User: How can a small helical binder grip a surface where exposed hydrophobic side chains lie among charges and backbone groups that need polar partners? My target is a resolvase/invertase-type recombinase catalytic domain from Gammaproteobacteria.

Target sequence: MALIGYARVSTQEQDLEAQVAALERHGCEKMFSGKQSGNSLDNVKKLDDLLDYIREGDVVCVTKLDRLGRSLKGIMTAIDGIHSKGAALTTLDGVINSADDSPFGNA

Starting 67-residue minibinder: QREEKLKEAREELKEALKIFKRWLKRYREAASSSPDSPEARRKMRRMSKYIIIMVKAMIRFLQKLFQ

Predicted starting complex, target first:
């Protein structure tokens, strides 16, 4: 079981760094982000890399749900892919939590 | 422009509903065929939470259309 961070931006590199920092503070041990390849962003390829990496029991963490895709279809496809691997999904803003909660998540 | 945005939104929702329907089918099949084990119960709970996640994603999409 591992906490896997996923970060995505459309415009601002500074926002990407903030996402990565928040996910690292949450305890993510592996990070998939656009900054892995310098200034060139390949969000579609990074999502595929994430889906190939995760296994049953892993938890995928994002700061907000819309980080999973640019469109509703993209977001739903990512959610379906994460579930198909037997992983859970949580957002740091607290809107989504499909894994067992932290001690404060249900309080 | 407004008409094109509404058409695109309708198509996006239509595709999302296809994914959601496939999810509901998988959930029903798992519920009816899964052996009763700790692992199976955990998987069913996770699937239930993912149904909620998908509903929330669609609601957030609709909310953005009216901004």
């Amino acid at each position: 079981m591992a906490l896997i961070g996923y970060a995505r931006v459309s415009t601002q590199e500074q926002d990407l760094e903030a996402q990565v920092a928040a996910l690292e503070r949450h305890g993510c041990e592996k990070m998939f982000s656009g900054k892995q390849s310098g200034n060139s962003l390949d969000n579609v390829k990074k999502l595929d890399d994430l889906l190939d990496y995760i296994r049953e029991g892993d938890v995928v963490c994002v700061t907000k749900l819309d980080r999973l895709g640019r469109s509703l279809k993209g977001i739903m496809t990512a959610i379906d892919g994460i579930h198909s691997k037997g992983a859970a999904l949580t957002t740091l803003d607290g809107v989504i939590n499909s894994a067992d909660d932290s001690p404060f998540g249900n309080a | 422009q407004r008409e094109e945005k509404l058409k695109e939104a309708r198509e996006e929702l239509k595709e999302a509903l296809k994914i959601f329907k496939r999810w509901l089918k998988r959930y029903r099949e798992a519920a009816s065929s899964s052996p009763d084990s700790p692992e199976a119960r955990r998987k069913m709970r996770r699937m239930s939470k993912y149904i909620i996640i998908m509903v929330k994603a669609m609601i957030r999409f609709l909310q953005k259309l009216f901004q």

Model: The binder lays two helices across the target's helix from L72 to S84 and the neighbouring strand and loops. All structures and binding effects here are computed estimates that only experiments could confirm.

User: Binder F20 grazes target M76, R26 pairs with D80, K49 touches S98 and A99, and I53 rests on I79, L89 and I96. Does F20H/R26Y/K49N/I53L gain or lose affinity?

Model: It loses a great deal of predicted affinity and has no reliable pose. Removing a salt bridge while reshaping hydrophobic contacts may be responsible, but the effects cannot be separated.

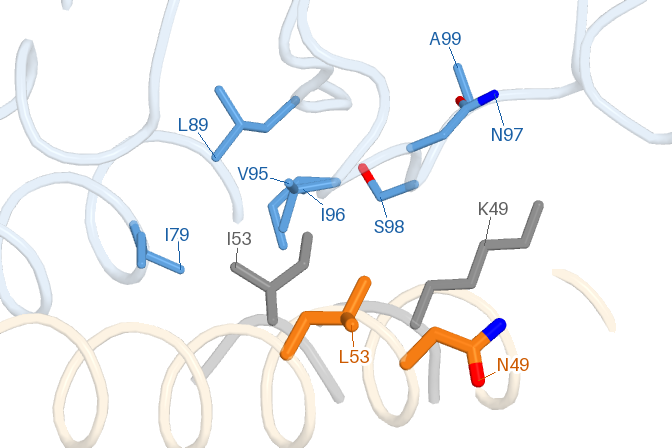
I53L and K49N overlaid on the earlier pose near target I79, L89 and S98, with old side chains gray, new ones orange and target residues blue. Here and below, any dashes link polar atoms that lie close in one sampled model; the text counts only contacts that most of the models share.

User: Binder Y50 lies against target I79 and H83 and hydrogen-bonds to the A87 and L89 backbone. K49 touches S98, R46 skims G86, and S33 has no steady partner. Which direction does binding move with S33Q/R46M/K49E/Y50A?

Model: Downward, in the prediction, and the pose is uncertain. Alanine cannot replace tyrosine's packing or side-chain hydrogen bonds, which may contribute.

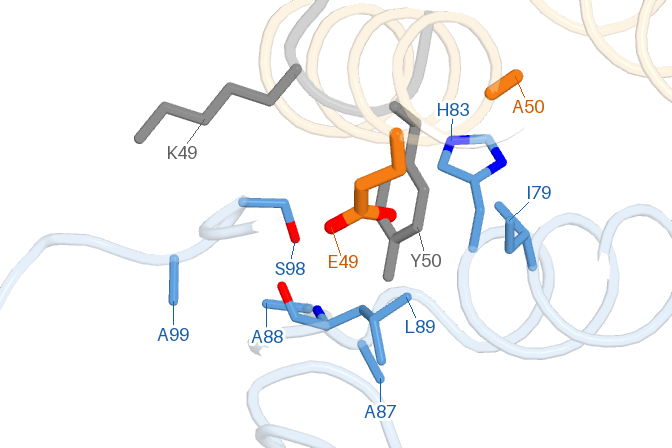
Y50A and K49E overlaid on the earlier pose near target H83, L89 and S98.

User: Binder E12 touches target S71 and hydrogen-bonds to the L72 backbone, M47 touches H83, and R60 has no lasting contact. Is E12Y/M47Q/R60I harmful or helpful?

Model: Harmful to predicted binding, with no dependable placement. Tyrosine may be a poor substitute for a carboxylate facing the target's backbone.

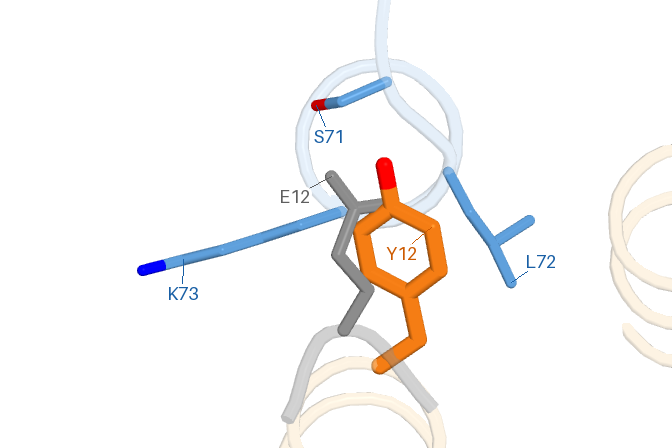
E12Y beside target S71, L72 and K73.

User: Binder M54 covers target M76, I79 and D80, M58 meets L72 and M76, and F61 meets L72. With E12 still beside S71, does E12Y/M54K/M58Y/F61P bind more tightly or more loosely?

Model: Far more loosely, as modelled, with no settled pose. Lysine brings charge to a largely hydrophobic patch, and proline probably disrupts the binder's second helix.

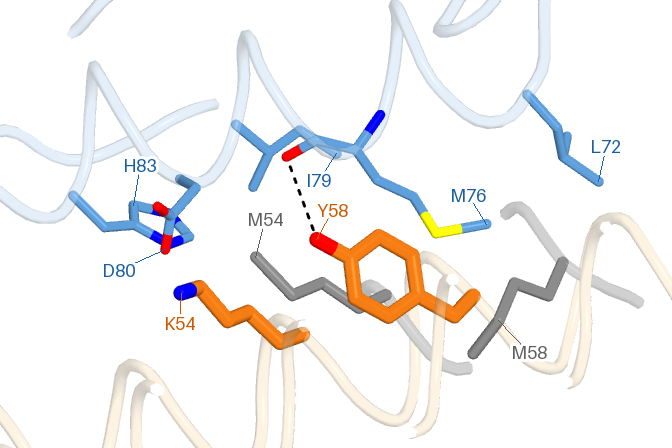
M54K and M58Y near target L72, M76 and I79.

User: Binder A57 sits lightly against target L65, L72, I75, M76 and I79, while K49 touches S98 and F61 touches L72. Does K49H/A57V/F61L gain or lose affinity?

Model: It loses predicted affinity, and its position is unclear. Branched valine may crowd a snug spot, or leucine may cover L72 less well.

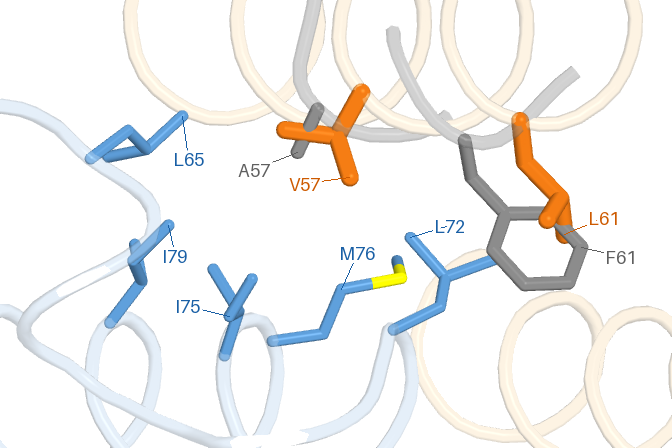
A57V and F61L near target L65, L72 and I75.

User: Which direction does binding move with E12D alone, shortening the binder side chain that reaches target S71 and the L72 backbone?

Model: Upward, by the prediction, so this becomes the parent sequence. D12 packs against target S71 and L72 and hydrogen-bonds to the backbone of both L72 and K73. Backbone NH groups at the start of a helix lack partners within it, and the shorter carboxylate probably caps them better. Elsewhere, binder R46 gains hydrogen bonds to the H83 and A87 backbone, and F20 replaces A16 against M76.

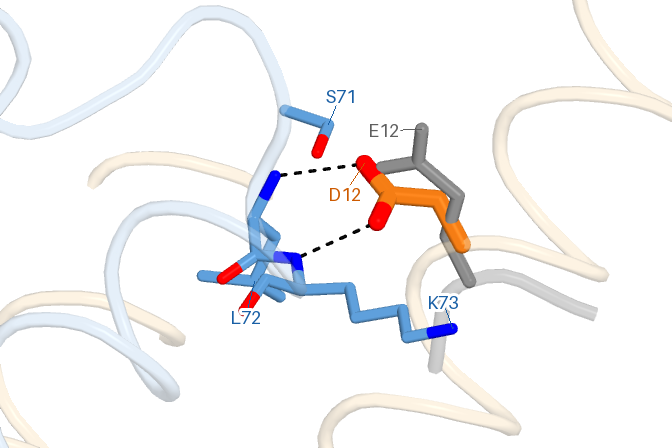
E12D beside target S71, L72 and K73.

User: Besides those R46 bonds, binder K49 now pairs with target D101, and Y50 still bonds to the A87 and L89 backbone. Is R46N/K49P/Y50G harmful or helpful?

Model: Harmful, the modelling suggests. N46 and G50 only brush target H83, P49 touches S98 without the salt bridge, and binder K56 loses its hydrogen bond to V95. Proline and glycine may also weaken the helix.

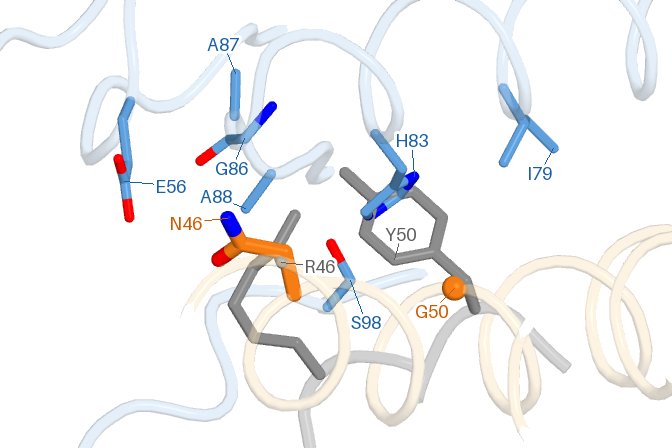
Y50G and R46N near target I79, H83 and A87.

User: Binder R46 and Y50 both contact target H83 and A87. Does R46N/Y50T bind more tightly or more loosely than the parent sequence?

Model: More tightly, as predicted, and both mutations carry forward. N46 again only brushes target H83, but T50 packs against it and forms a hydrogen bond. Binder A16, I19 and W23 gain contacts with M76, D80 and S84 respectively. Tyrosine is thus replaceable, perhaps because a small hydroxyl-bearing residue engages H83 and lets the first helix settle, though neither mutation is tested alone.

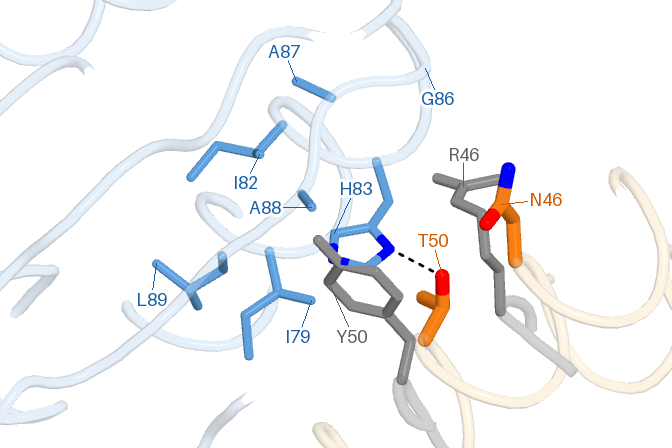
Y50T and R46N near target I79, H83 and A87.

User: Binder K56 hydrogen-bonds to the target's V95 backbone and touches I96, while F61 rests on L72. Does K56F/F61E gain or lose affinity?

Model: It loses computed affinity. F56 packs against V95 and I96 but cannot make the hydrogen bond, and E61 puts a charge against hydrophobic L72. Either could be costly.

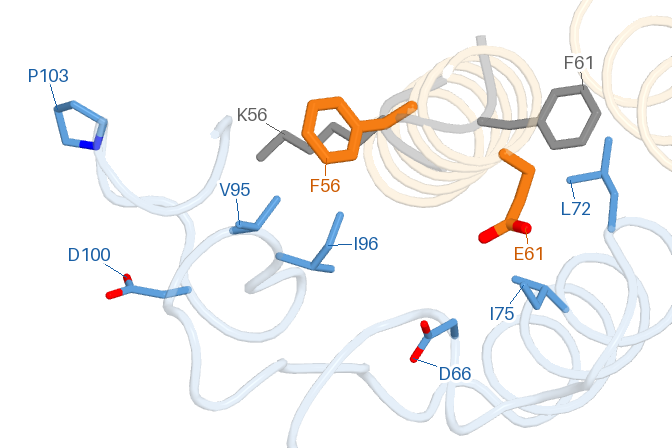
K56F and F61E near target L72, V95 and I96.

User: Binder N46 grazes target H83, K49 grazes H83 and S98, and M47 and R60 have no steady partners. Which direction does binding move with N46R/M47L/K49E/R60Q?

Model: Upward, in the model, making this the parent sequence. The contacts do not explain it. R46 and L47 have no stable partners, Q60 skims target L65 and V95, E49 approaches the like-charged D100, and binder R26 loses its salt bridge to D80.

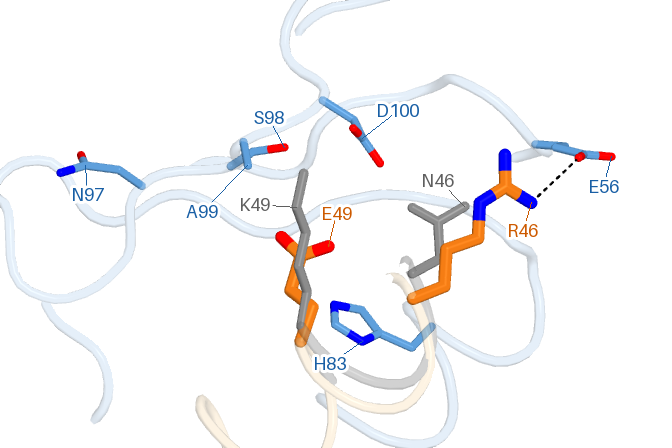
K49E and N46R near target H83, S98 and D100.

User: Binder M54 spans target M76, I79 and D80, and F61 contacts L72. Is M54F/F61I harmful or helpful?

Model: Very harmful to predicted binding. The pose shifts, with F54 on target L72 and M76 and I61 still on L72. Binder T50 loses its hydrogen bond to H83, and I19 leaves T77 and D80. New contacts, including a restored salt bridge from R26 to D80, do not compensate. A rigid ring may fit poorly where methionine can flex.

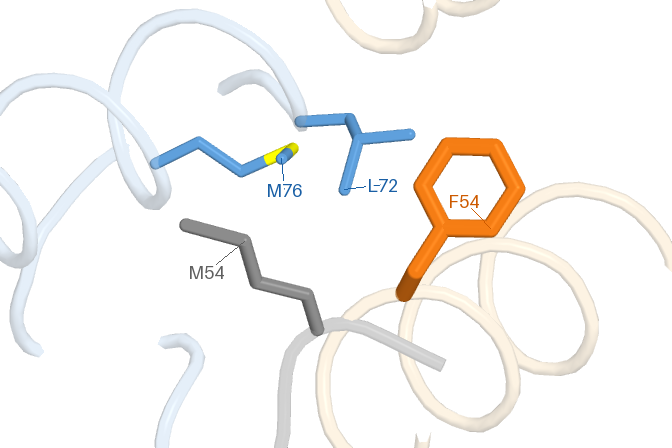
M54F near target L72 and M76, with the old binder overlaid on the new pose.

User: Binder D12 bonds to the target's L72 and K73 backbone, and E49 lies near D100. Does D12W/E49S bind more tightly or more loosely?

Model: Much more loosely, by the prediction. W12 touches only target S71, S49 skims S98, and binder I19 and F20 lose contact with T77 and M76 respectively. Losing the helix cap probably outweighs any relief of charge repulsion.

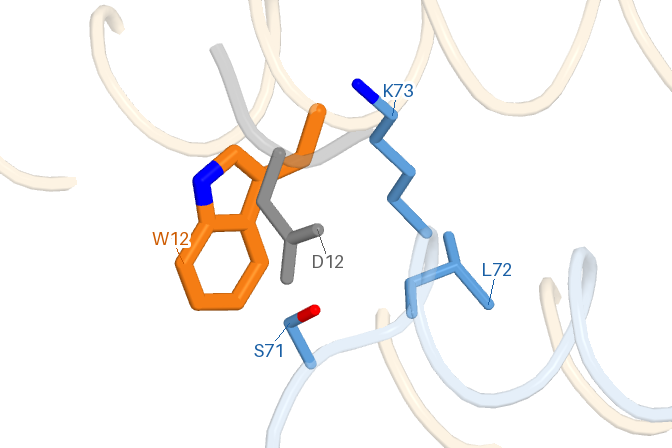
D12W beside target S71, L72 and K73.

User: Binder A16 contacts target L72 and M76, I53 contacts I79 and I96, Q60 skims L65 and V95, and F61 meets L72. Does A16R/I53V/Q60E/F61M gain or lose affinity?

Model: Predicted affinity falls sharply, with no trustworthy pose. Arginine may be too large and charged for alanine's place, while valine shortens the reach toward I79 and I96.

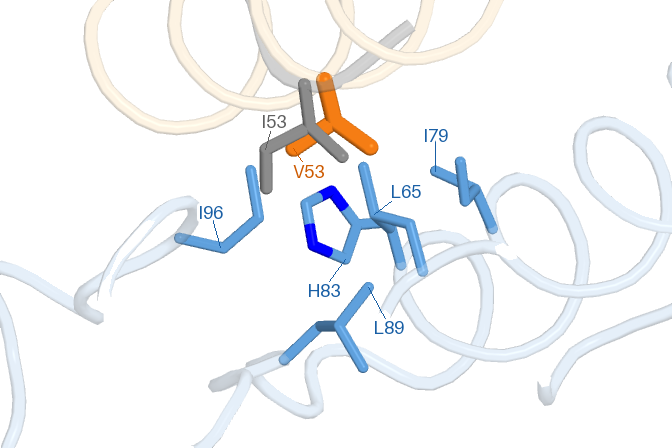
I53V overlaid on the earlier pose near target I79, L89 and I96.

User: Binder D12 bonds to the target backbone, W23 hydrogen-bonds to D80 and touches H83, E49 neighbours D100, and M54 covers M76, I79 and D80. Which direction does binding move with D12F/W23N/E49S/M54D?

Model: Steeply downward, as computed, and no pose is convincing. Phenylalanine cannot cap the helix, and D54 would put a negative charge beside target D80, among other possible causes.

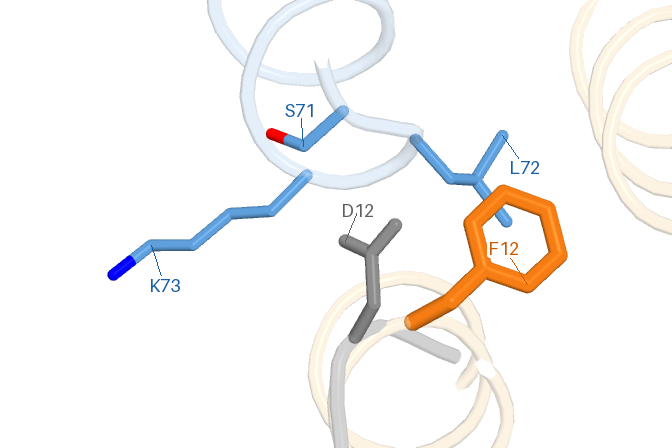
D12F overlaid on the earlier pose beside target S71, L72 and K73.

User: Binder D12, T50 and K56 hydrogen-bond to the target at L72/K73, H83 and V95 respectively, and A16 meets L72 and M76. Is D12L/A16V/T50P/K56N harmful or helpful?

Model: Severely harmful in the prediction, leaving the placement unresolved. Leucine and proline cannot supply the side-chain hydrogen bonds they replace, and proline may also bend the helix.

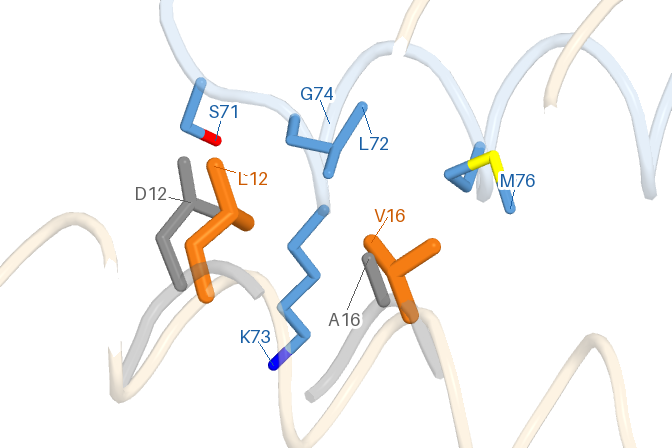
D12L and A16V overlaid on the earlier pose near target L72, K73 and M76.

User: Binder W23 bonds to target D80 and leans on H83, while E49 sits near D100. Does W23Y/E49V bind more tightly or more loosely?

Model: Neither; it is predicted to bind about as well, so the parent sequence stays. Y23 keeps tryptophan's contacts, and V49 has no steady partner. Binder R46 gains contacts with target H83 and G86, while I19 leaves D80. Either aromatic residue appears able to donate the hydrogen bond.

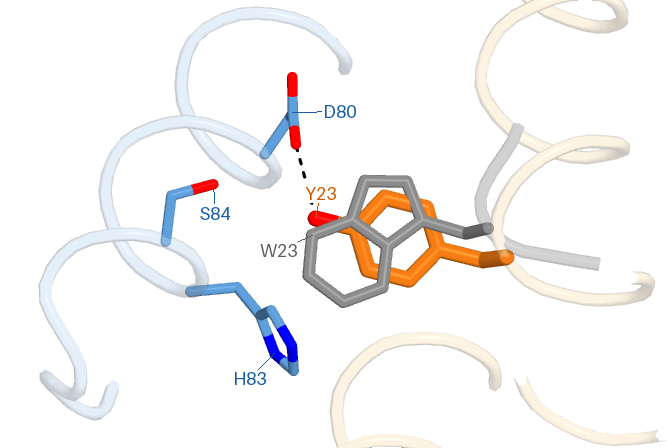
W23Y near target D80, H83 and S84.

User: Binder L13 grazes target L72, T50 bonds to H83, and M54 lies across M76, I79 and D80. Does L13A/T50E/M54V gain or lose affinity?

Model: It loses heavily in predicted affinity, with no secure pose. Valine may be too short to span methionine's patch, and glutamate may not fit threonine's place.

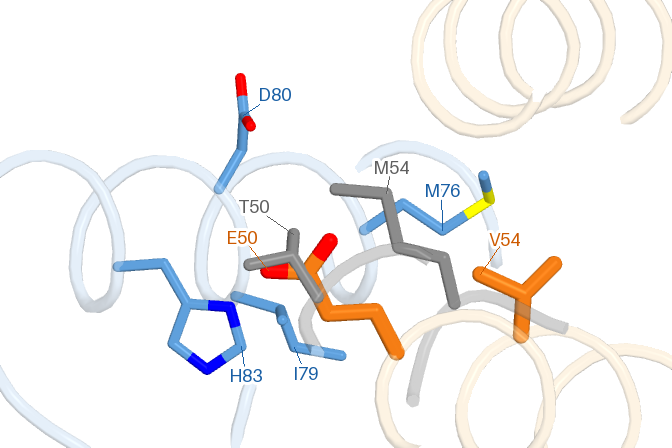
M54V and T50E near target M76, I79 and H83.

User: Binder Q1 and K14 make no steady target contact, and W23 engages D80 and H83. Which direction does binding move with Q1S/K14R/W23Y?

Model: Upward, as modelled, and all three enter the parent sequence. S1 and R14 stay off the interface, while Y23 preserves the contacts with target D80 and H83. Binder R46 now packs against H83 and hydrogen-bonds to its side chain and backbone, though I19 leaves T77 and D80. The R46 contacts may help, but W23Y with E49V gives no gain, so tyrosine alone cannot be credited.

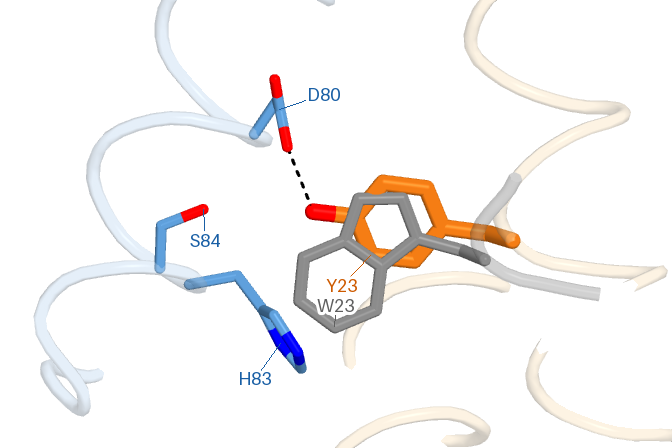
W23Y beside target D80, H83 and S84.

User: Binder K56 bonds to the target's V95 backbone and packs against V95 and I96, while A57 lightly meets the pocket around L72 and I75. Is K56G/A57D harmful or helpful?

Model: Harmful, by the prediction. G56 only skims target L65 and I96, and D57 presses a charge against L72 and I75. Binder I53 gains contact with L65, but F20 leaves M76, M54 leaves D80, and R46 loses its bond to the H83 side chain. The lost lysine bond and the poorly solvated carboxylate are both plausible causes.

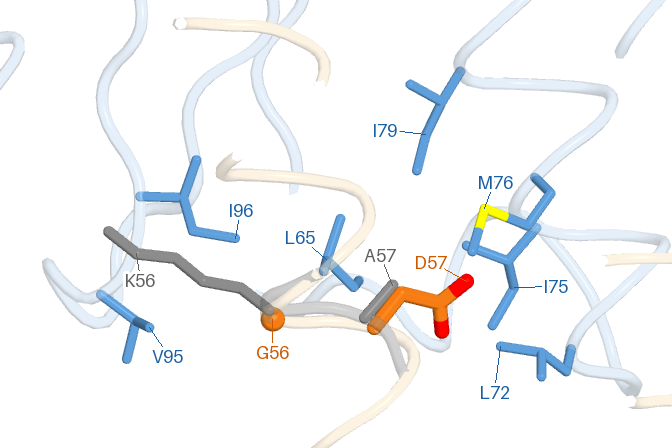
A57D and K56G near target L72, I75 and V95.

User: Which design comes out best overall?

Model: The parent sequence carrying Q1S, E12D, K14R, W23Y, M47L, K49E, Y50T and R60Q, with R46 restored. It is predicted to bind far better than the start, with a confidently modelled interface.

Final sequence: SREEKLKEAREDLREALKIFKRYLKRYREAASSSPDSPEARRKMRRLSETIIIMVKAMIQFLQKLFQ

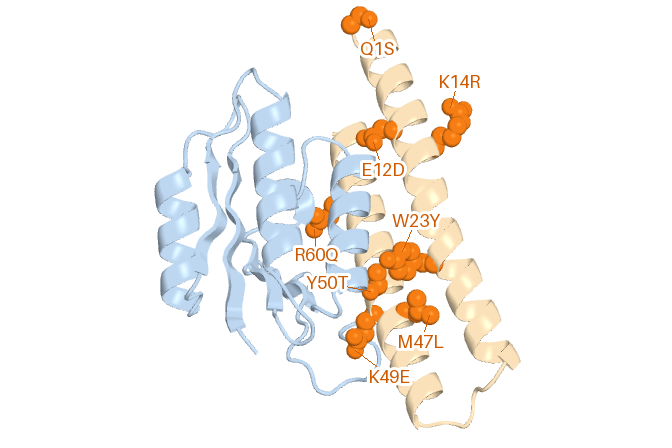
The final complex, with the target pale blue, the binder pale orange and side chains that differ from the start as orange spheres.

User: What does this target want from a binder?

Model: The predictions favor a hydrophobic centre with well-placed polar groups around it. Binder A16, I19, F20, I53, M54, M58 and F61 cover target L72, M76, I79, L89 and I96. Flexible methionine seems to suit position 54, and small alanine positions 16 and 57.

At one end, the predictions favor aspartate at binder position 12 to cap the target helix at L72 and K73, the only gain traced to a single mutation. Farther along, they favor an aromatic hydrogen-bond donor at 23 for target D80, and threonine at 50 with arginine at 46 for H83. Binder K56 bonds to the V95 backbone, while R22 and K64 form salt bridges with D80 and D66, though those last two binder residues are never varied. Position 49 appears more tolerant.

The predictions disfavor bulky or hydrophobic residues at 12, charges in the hydrophobic centre, reshaping position 54, and proline or glycine in the contacting helix. These warnings come from combined mutations, so each is an inference.